# Reshaping a minibinder against a phage tail protein

We start with a helical minibinder of 63 residues, sitting against a phage tail protein from Alteromonadales, or possibly one domain of it.

Starting design: NPLPPGRVDQAALLALQLARKAKKEGLDEDELREAFEENADDYGLDTSEEKWEEIQEYIKQYQ

Target: MTQTTTKLQLLCQYLLNQMQPMIRPNQLDAWQERGQLIMNGEDLGNEGFLVANWRYTAVIQIEQLPQKRFDPYNLLAMVAAWISENDYQRDDYSMPDADIDIDEISSDNVTVTIELQLQDDVQIIPDETGPIIYNGERYRVAIVQIDVAETAEFQQKGGAA

Co-folded model of the target and the binder:
């Protein structure tokens, strides 16, 4: 077990889903650069604890994008659309807009580099075999998810707020 | 300069796609393995038993 689901993974998955078959997944590379562990705590009850936010610089590089078959402006729009729907925290933290660089390799191909700050919640959930000891109990890192179930439940709970 | 922590692993990306597909379509293990084998080359992955076991471990993590 070497990786939790992060917003960077979800963004990469979104881009691949939208761009295939125009690119193969191995044309996309992505990584995190410098990050900041922001201490922020919340008791989640039976689901454990939020213990920090991890804010990092994400880099996504797409090589050999066939610009005559796939207009790079679609990629710009895809990134903007994903952020609008999946990164609600950005506005609360005044995070900067994404930087996108398009480097023409030939008349047919470009390399696109996307740099943006992303933030994930670091949560711990109860796990008797987990590597994290907190308040005398054992936990593991919880996966950050895009929540599909919220749309159905939140409409029914509007009056409780 | 190597920064292996934080690099998005192509196996993890494929596993995430497969986990979502399995949840949406109700795939059994044989169907999931077939999907892995159909997509592995696009991710630059071989279809060895060792790689399939790695994929399954990631899928478990995403469920």
């Amino acid at each position: 077990m070497t990786q939790t689901t992060t917003k960077l993974q979800l963004l990469c998955q979104y881009l691949l889903n939208q761009m295939q078959p125009m690119i193969r997944p191995n044309q996309l590379d992505a990584w995190q650069e410098r990050g900041q562990l922001i201490m922020n705590g919340e008791d989640l009850g039976n689901e454990g604890f939020l213990v920090a936010n991890w804010r990092y610089t994400a880099v996504i590089q797409i090589e050999q994008l066939p610009q005559k078959r796939f207009d790079p402006y679609n990629l710009l729009a895809m990134v903007a659309a994903w952020i609008s729907e999946n990164d609600y925290q950005r506005d609360d933290y005044s995070m900067p807009d994404a930087d996108i660089d398009i480097d023409e390799i030939s008349s047919d191909n470009v390399t696109v580099t996307i740099e943006l700050q992303l933030q994930d919640d670091v949560q711990i959930i109860p796990d008797e075999t987990g590597p994290i000891i907190y308040n005398g109990e054992r936990y593991r890192v919880a996966i950050v998810q895009i929540d599909v179930a919220e749309t159905a439940e939140f409409q029914q709970k509007g009056g409780a707020a | 300069n190597p920064l292996p922590p934080g690099r998005v692993d192509q196996a993890a990306l494929l596993a995430l796609q497969l986990a979502r597909k399995a949840k949406k379509e109700g795939l059994d293990e044989d169907e999931l393995r077939e999907a892995f084998e159909e997509n592995a080359d696009d991710y630059g992955l071989d279809t060895s038993e060792e790689k399939w076991e790695e994929i399954q471990e990631y899928i478990k993590q995403y469920q």

The binder's opening loop runs along a target strand, where Gly6 and Val8 make backbone hydrogen bonds with target Gln32 and Ala30. Its first helix lays Leu13 and Leu16 against the target helix carrying Gln9, Cys12 and Gln13. From its second helix, Asp41 and Asp42 form salt bridges with target Arg24, while its third helix meets the target's N-terminal end.

All structures here are predictions, and every change in binding is computed from them, not measured. Each round makes replacements in the best binder so far, which we call the parent.

## Round 1: Arg7→Ala, Gln10→Lys and Leu16→Ile

Together, Arg7→Ala, Gln10→Lys and Leu16→Ile are predicted to stabilize the complex. In the loop, position 7 gives up a salt bridge with target Asp29 and packing on Trp31, and its backbone now bonds to target Gln3. In the first helix, Lys10 takes over the Asp29 bridge and keeps glutamine's hydrogen bond to the backbone of target Leu28. Ile16 extends its packing from target Gln13 to Gln9 and Ile146. We cannot divide the credit, and all three go forward.

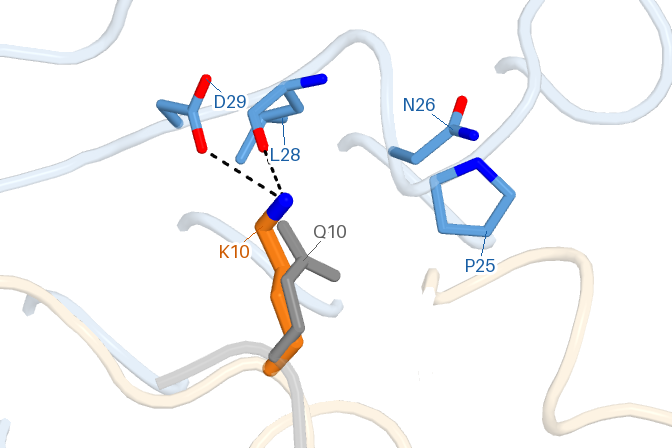
Gln10→Lys, with the old side chain in gray, the new one in orange, and target Pro25, Asn26, Leu28 and Asp29 in blue. The close-ups each come from a single predicted structure, whose polar contacts are dashed; the text counts only contacts that most of the models share.

## Round 2: Leu13→Ala

With Leu13→Ala, computed binding goes down sharply. The parent's leucine reaches from the first helix onto target Gln9 and Cys12, whereas the alanine variant cannot be placed reliably. A methyl group is probably too small to fill that space, and we keep leucine.

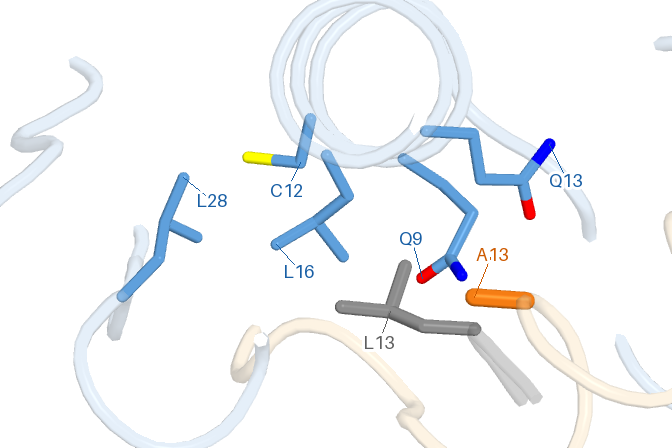
Leu13→Ala beside target Gln9, Cys12, Gln13, Leu16 and Leu28.

## Round 3: Lys10→Phe

Lys10→Phe makes the design far less likely to bind, by the model. No dependable arrangement emerges, so we can only reason from the parent: an aromatic ring can neither pair with the charge of target Asp29 nor donate a hydrogen bond to the Leu28 backbone. Lysine stays.

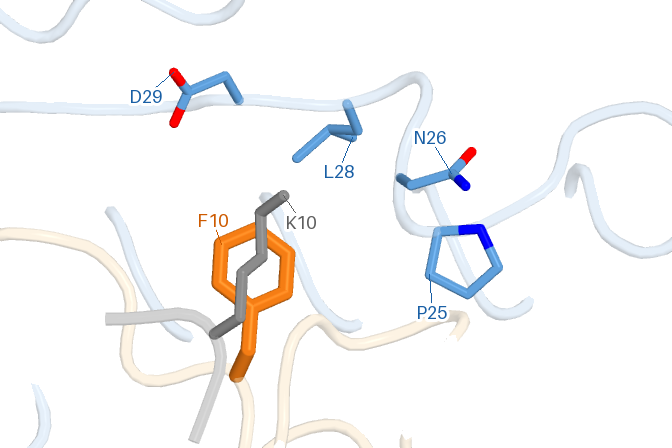
Lys10→Phe with target Pro25, Asn26, Leu28 and Asp29.

## Round 4: Ala7→Arg

Ala7→Arg restores the starting residue and leaves computed binding essentially unchanged. Arginine recovers the salt bridge with target Asp29 and the packing on Trp31, while binder Ile16 and Tyr62 lose touch with target Ile146. This suggests that the first round's gain owes more to position 10, position 16 or both. The parent keeps alanine.

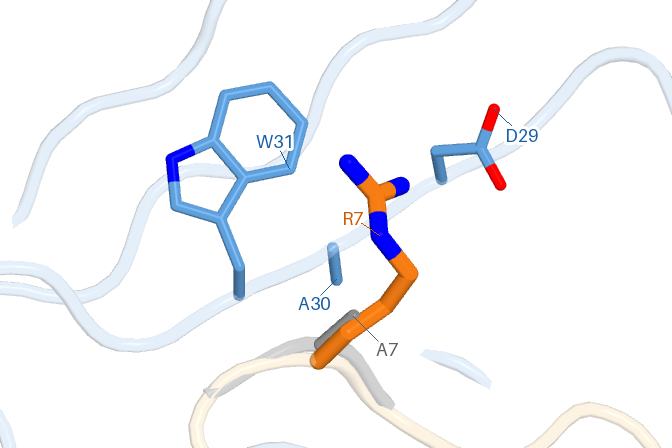
Ala7→Arg next to target Asp29, Ala30 and Trp31.

## Round 5: Ala7→Leu, Leu13→Met and Arg20→Glu

The combination of Ala7→Leu, Leu13→Met and Arg20→Glu is computed to be strongly unfavorable. It adds bulk in the loop, puts a more flexible chain where leucine meets target Gln9 and Cys12, and reverses a charge at the interface's edge. With no trustworthy structure to inspect, we cannot single out a cause, and none is kept.

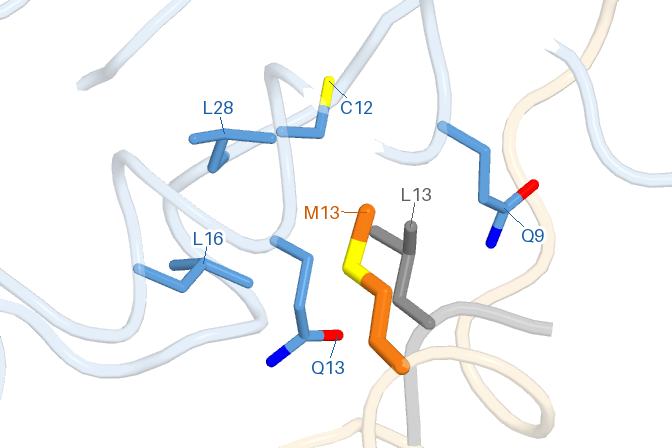
Leu13→Met among target Gln9, Cys12, Gln13, Leu16 and Leu28.

## Round 6: Asp9→Ser, Lys10→Arg and Asp28→Thr

Computed binding goes down with Asp9→Ser, Lys10→Arg and Asp28→Thr. The binder shifts, and its loop loses the contacts that Asp9 and Ala7 make with target Gln3. Arg10 still bridges to target Asp29, and binder position 28 has no lasting contact before or after. The loosened loop is a plausible cause, though no replacement is isolated. The parent stands.

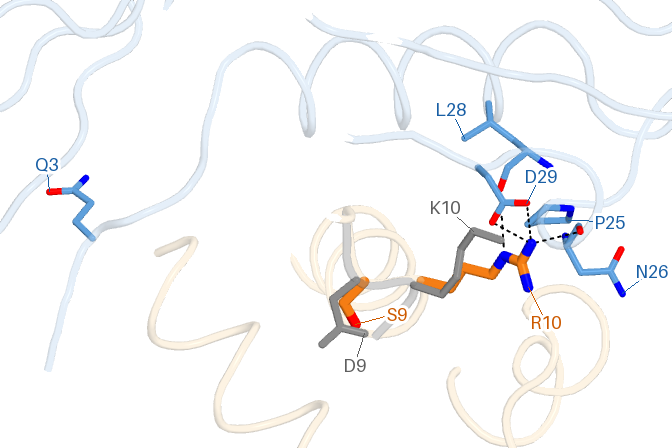
Lys10→Arg and Asp9→Ser with target Gln3, Asn26, Leu28 and Asp29.

## Round 7: Gln17→Phe

Gln17→Phe, in the first helix, makes the design more likely to bind, by the model. Both side chains only graze target Gln13. Elsewhere, the backbone of binder Leu13 gains a hydrogen bond to that glutamine, and packing on target Ile146 disappears. These contacts do not clearly explain the gain, but Phe17 joins the parent.

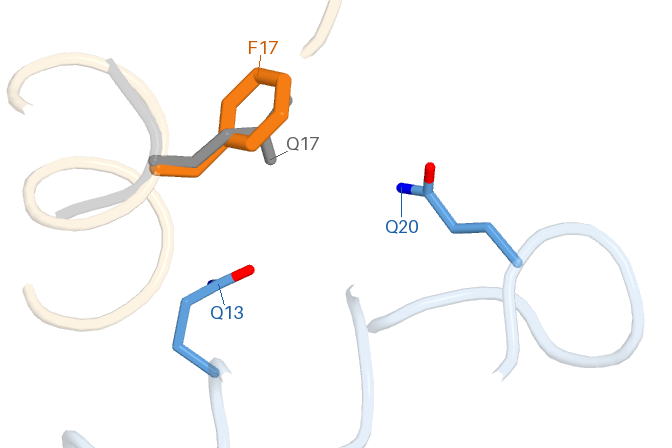
Gln17→Phe near target Gln13 and Gln20.

## Round 8: Tyr58→Trp

Tyr58→Trp is predicted to destabilize the complex. From the third helix, tyrosine lies against target Thr2 and Gln3 and hydrogen-bonds to the Gln3 backbone. Tryptophan retains only the Gln3 packing, and binder Ala7 and Asp9 let go of that residue too. Despite new contacts elsewhere, the larger ring seems to disturb this shared site, so tyrosine stays.

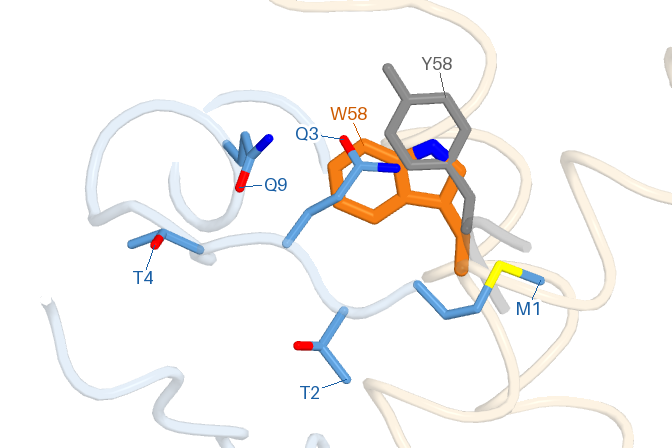
Tyr58→Trp beside target Met1, Thr2, Gln3 and Thr4.

## Round 9: Lys10→Leu

Lys10→Leu is computed to be unfavorable. Leucine rests against target Asn26, but gives up the salt bridge with Asp29 and the hydrogen bond to the Leu28 backbone. As with phenylalanine, a nonpolar side chain appears a poor match for these oxygen atoms. We keep lysine.

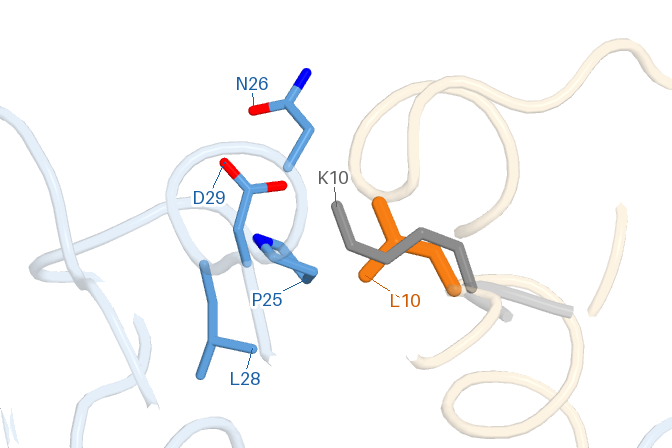
Lys10→Leu facing target Pro25, Asn26, Leu28 and Asp29.

## Round 10: Pro4→Ala, Ile16→Ser and Tyr62→Lys

Pro4→Ala, Ile16→Ser and Tyr62→Lys together are predicted to destabilize the complex severely. Each removes packing: position 4 leaves target Trp31, position 16 leaves target Gln9, and position 62 leaves target Thr5. The binder also moves, breaking its loop's hydrogen bonds to target Gln3. Lost nonpolar surface may be the common thread, but the effects are entangled, and all three are dropped.

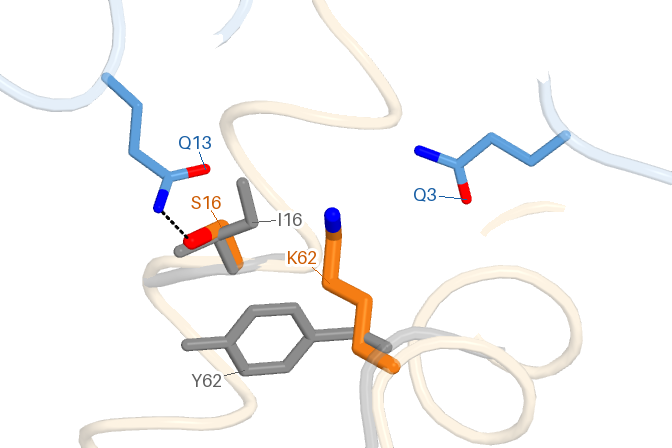
Tyr62→Lys and Ile16→Ser near target Gln3 and Gln13, with the old binder laid onto the new pose.

## Round 11: Arg20→Gln

With Arg20→Gln, computed binding goes up. This first-helix position trades a salt bridge with target Glu150 for a hydrogen bond to target Asn17. Binder Phe17 now settles against target Gln13, although binder Leu13 loses its backbone bond there. The shorter, neutral amide may let the two helices fit together better, and it goes forward.

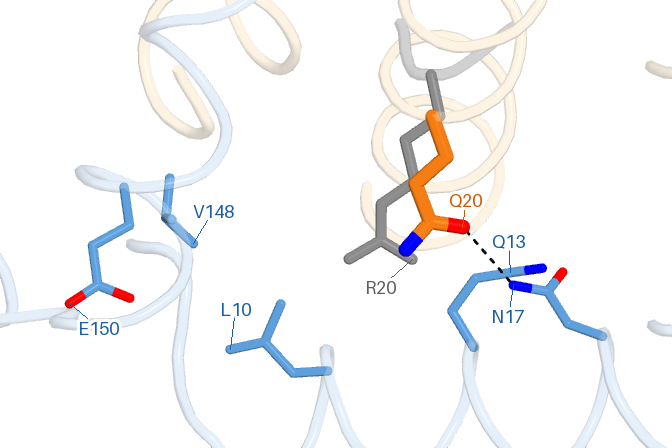
Arg20→Gln with target Gln13, Asn17, Val148 and Glu150.

## Round 12: Asp9→Asn, Phe17→Asn and Asp42→Ile

A design carrying Asp9→Asn, Phe17→Asn and Asp42→Ile is much less likely to bind, by the model. Asn9 preserves the contacts with target Gln3, and Asn17 adds a hydrogen bond to the target's own Asn17. Ile42 still touches target Pro25 but loses the backbone bond to Asn26, and neither it nor binder Asp41 bridges to target Arg24. That site is a reasonable suspect, though not isolated here. The parent is unchanged.

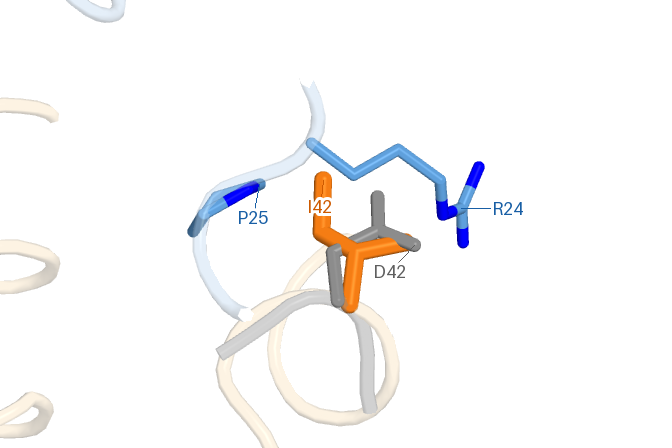
Asp42→Ile beside target Arg24 and Pro25.

## Round 13: Phe17→Gly

Phe17→Gly sends computed binding down. Without the ring, packing on target Gln13 fades, and binder Gln20 loses its hydrogen bond to target Asn17. Glycine also tends to loosen helices, which may add to the cost. Phenylalanine remains.

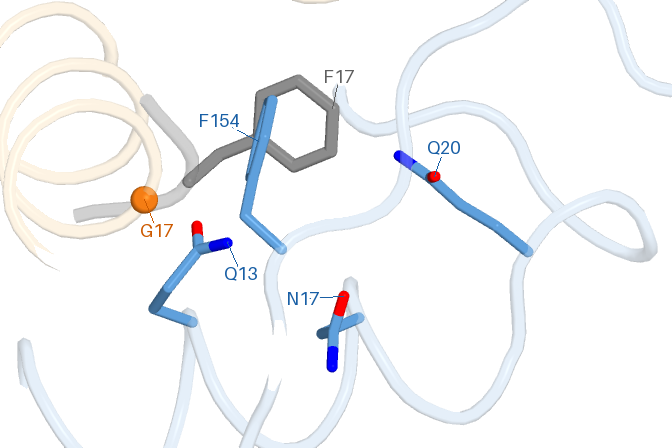
Phe17→Gly with target Gln13, Asn17, Gln20 and Phe154.

## Round 14: Asp42→Arg

Asp42→Arg is predicted to destabilize the complex. Packing on target Pro25 and the backbone bond to Asn26 survive, but target Arg24 loses its salt bridges to binder positions 41 and 42. A positive charge now sits near another, and the isoleucine variant likewise fits a preference for an acid here. We keep aspartate.

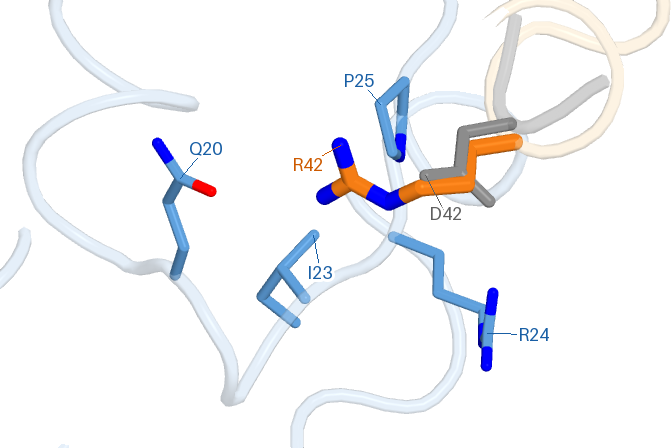
Asp42→Arg near target Gln20, Ile23, Arg24 and Pro25.

## Round 15: Leu14→Ala

Leu14→Ala is computed to be highly unfavorable. This first-helix leucine only brushes target Gln13, and alanine only brushes target Pro25, yet the binder shifts and its Asp41 parts from target Arg24. Direct contacts explain little, so perhaps leucine supports the binder's own fold. It stays.

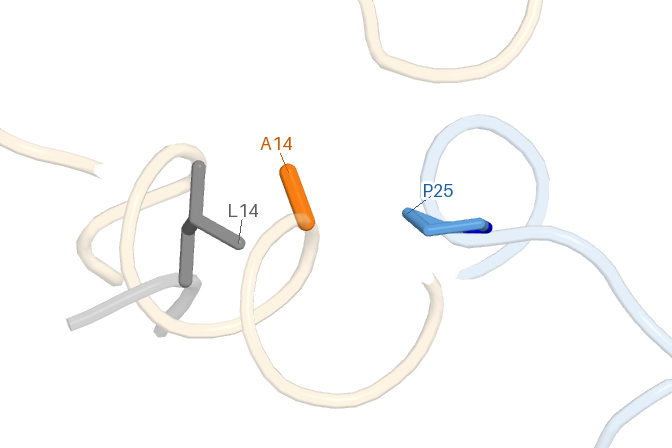
Leu14→Ala with target Pro25.

## Round 16: Glu57→Asp

Computed binding holds about level with Glu57→Asp. The shorter acid on the third helix hardly reaches target Thr2, which glutamate rests against. Binder Asp41 also loses its bridge to target Arg24, suggesting that neither contact is decisive. The parent retains glutamate.

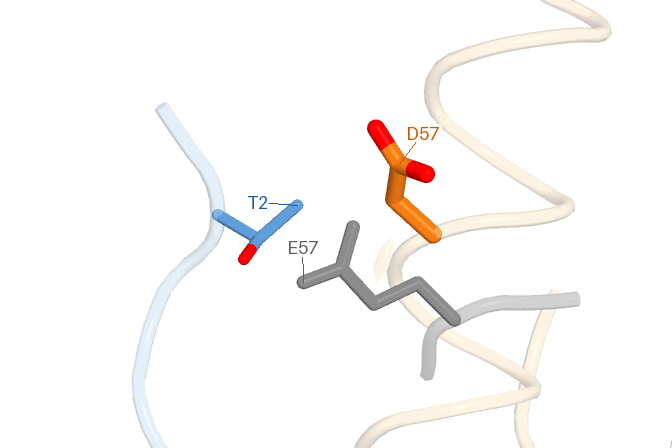
Glu57→Asp next to target Thr2.

## Round 17: Phe17→Ile

Phe17→Ile makes the design far less likely to bind, by the model. Isoleucine still meets target Gln13, but binder Gln20 loses target Asn17, and binder Tyr62 loses target Leu10. Branching close to the backbone may disturb how the helices sit, though the contacts do not fully explain a greater cost than glycine's. We keep the ring.

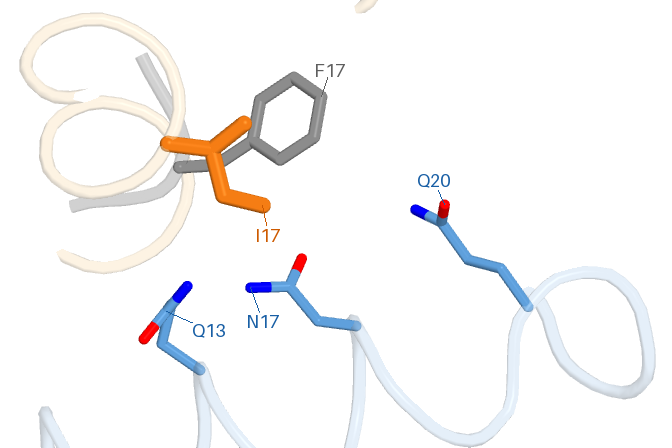
Phe17→Ile beside target Gln13, Asn17 and Gln20.

## Round 18: Glu54→Arg

Glu54→Arg is computed to be roughly neutral. Either side chain on the third helix merely skims target Met1 and Thr2, which is probably why reversing the charge matters so little. The replacement is not carried forward.

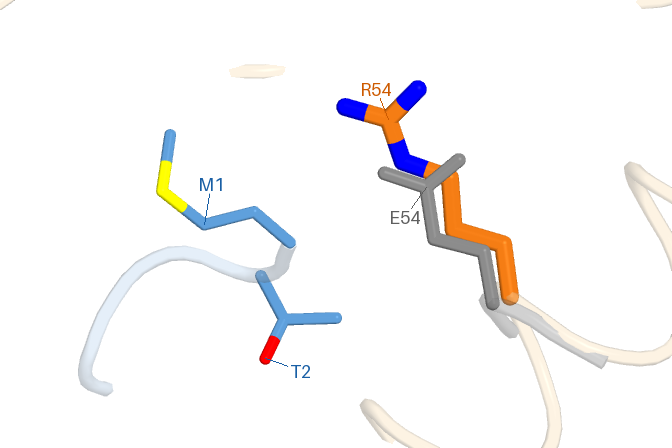
Glu54→Arg near target Met1 and Thr2.

## Round 19: Val8→Phe

With Val8→Phe, computed binding goes down steeply. Valine nestles against target Leu8, Gln9 and Ala30, while phenylalanine exchanges the Leu8 contact for Cys12. The backbone bond to target Ala30 holds, but the binder moves and its Gly6 separates from target Gln32. The ring appears too bulky to let the loop lie along the strand, so valine stays.

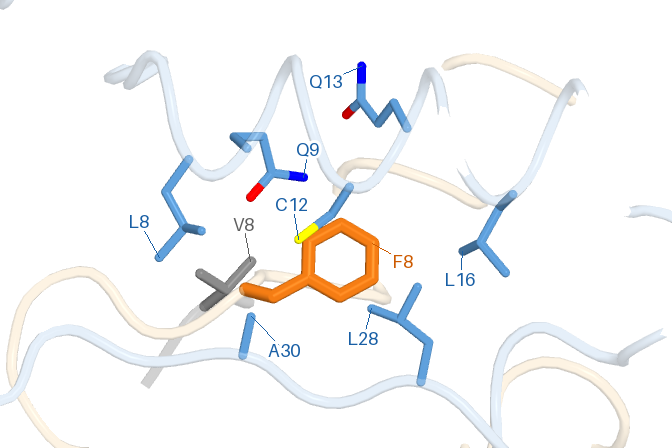
Val8→Phe among target Leu8, Gln9, Cys12 and Ala30.

## The design with Arg7→Ala, Gln10→Lys, Leu16→Ile, Gln17→Phe and Arg20→Gln

The best design overall is the parent from round 11. By the model, it is far more likely to bind than the starting design, and its interface is predicted with confidence.

Final design: NPLPPGAVDKAALLAIFLAQKAKKEGLDEDELREAFEENADDYGLDTSEEKWEEIQEYIKQYQ

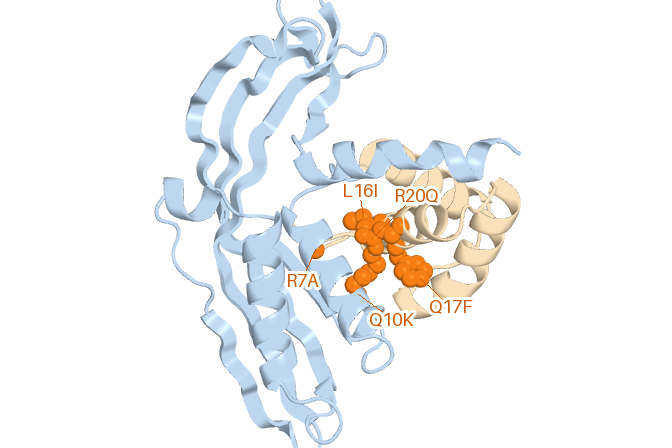
The whole final complex, with the target in pale blue, the binder in pale orange, and side chains that differ from the start as orange spheres.

So what does this target want from a binder? Along the target's strand, the predictions favor a loop that pairs through the backbone of binder Gly6 and Val8, with a compact side chain at position 8. They favor lysine at binder position 10, where it reaches target Asp29 and nearby backbone oxygens. Against the target's helix, they favor a nonpolar face of Leu13, Ile16 and Phe17, although Ile16 is never tested alone, followed by glutamine at position 20 to meet target Asn17. Binder Asp42 supplies an acid for target Arg24, and binder Tyr58 offers a ring and a hydroxyl to target Thr2 and Gln3.

Binder positions 7, 54 and 57 tolerate the single replacements tried. Elsewhere on the binder, the predictions argue against enlarging Val8 or Tyr58, making position 10 nonpolar, exchanging Phe17 for glycine or isoleucine, and putting a positive charge at 42. They also disfavor trimming Leu13 or Leu14 to alanine, even though Leu14 scarcely meets the target.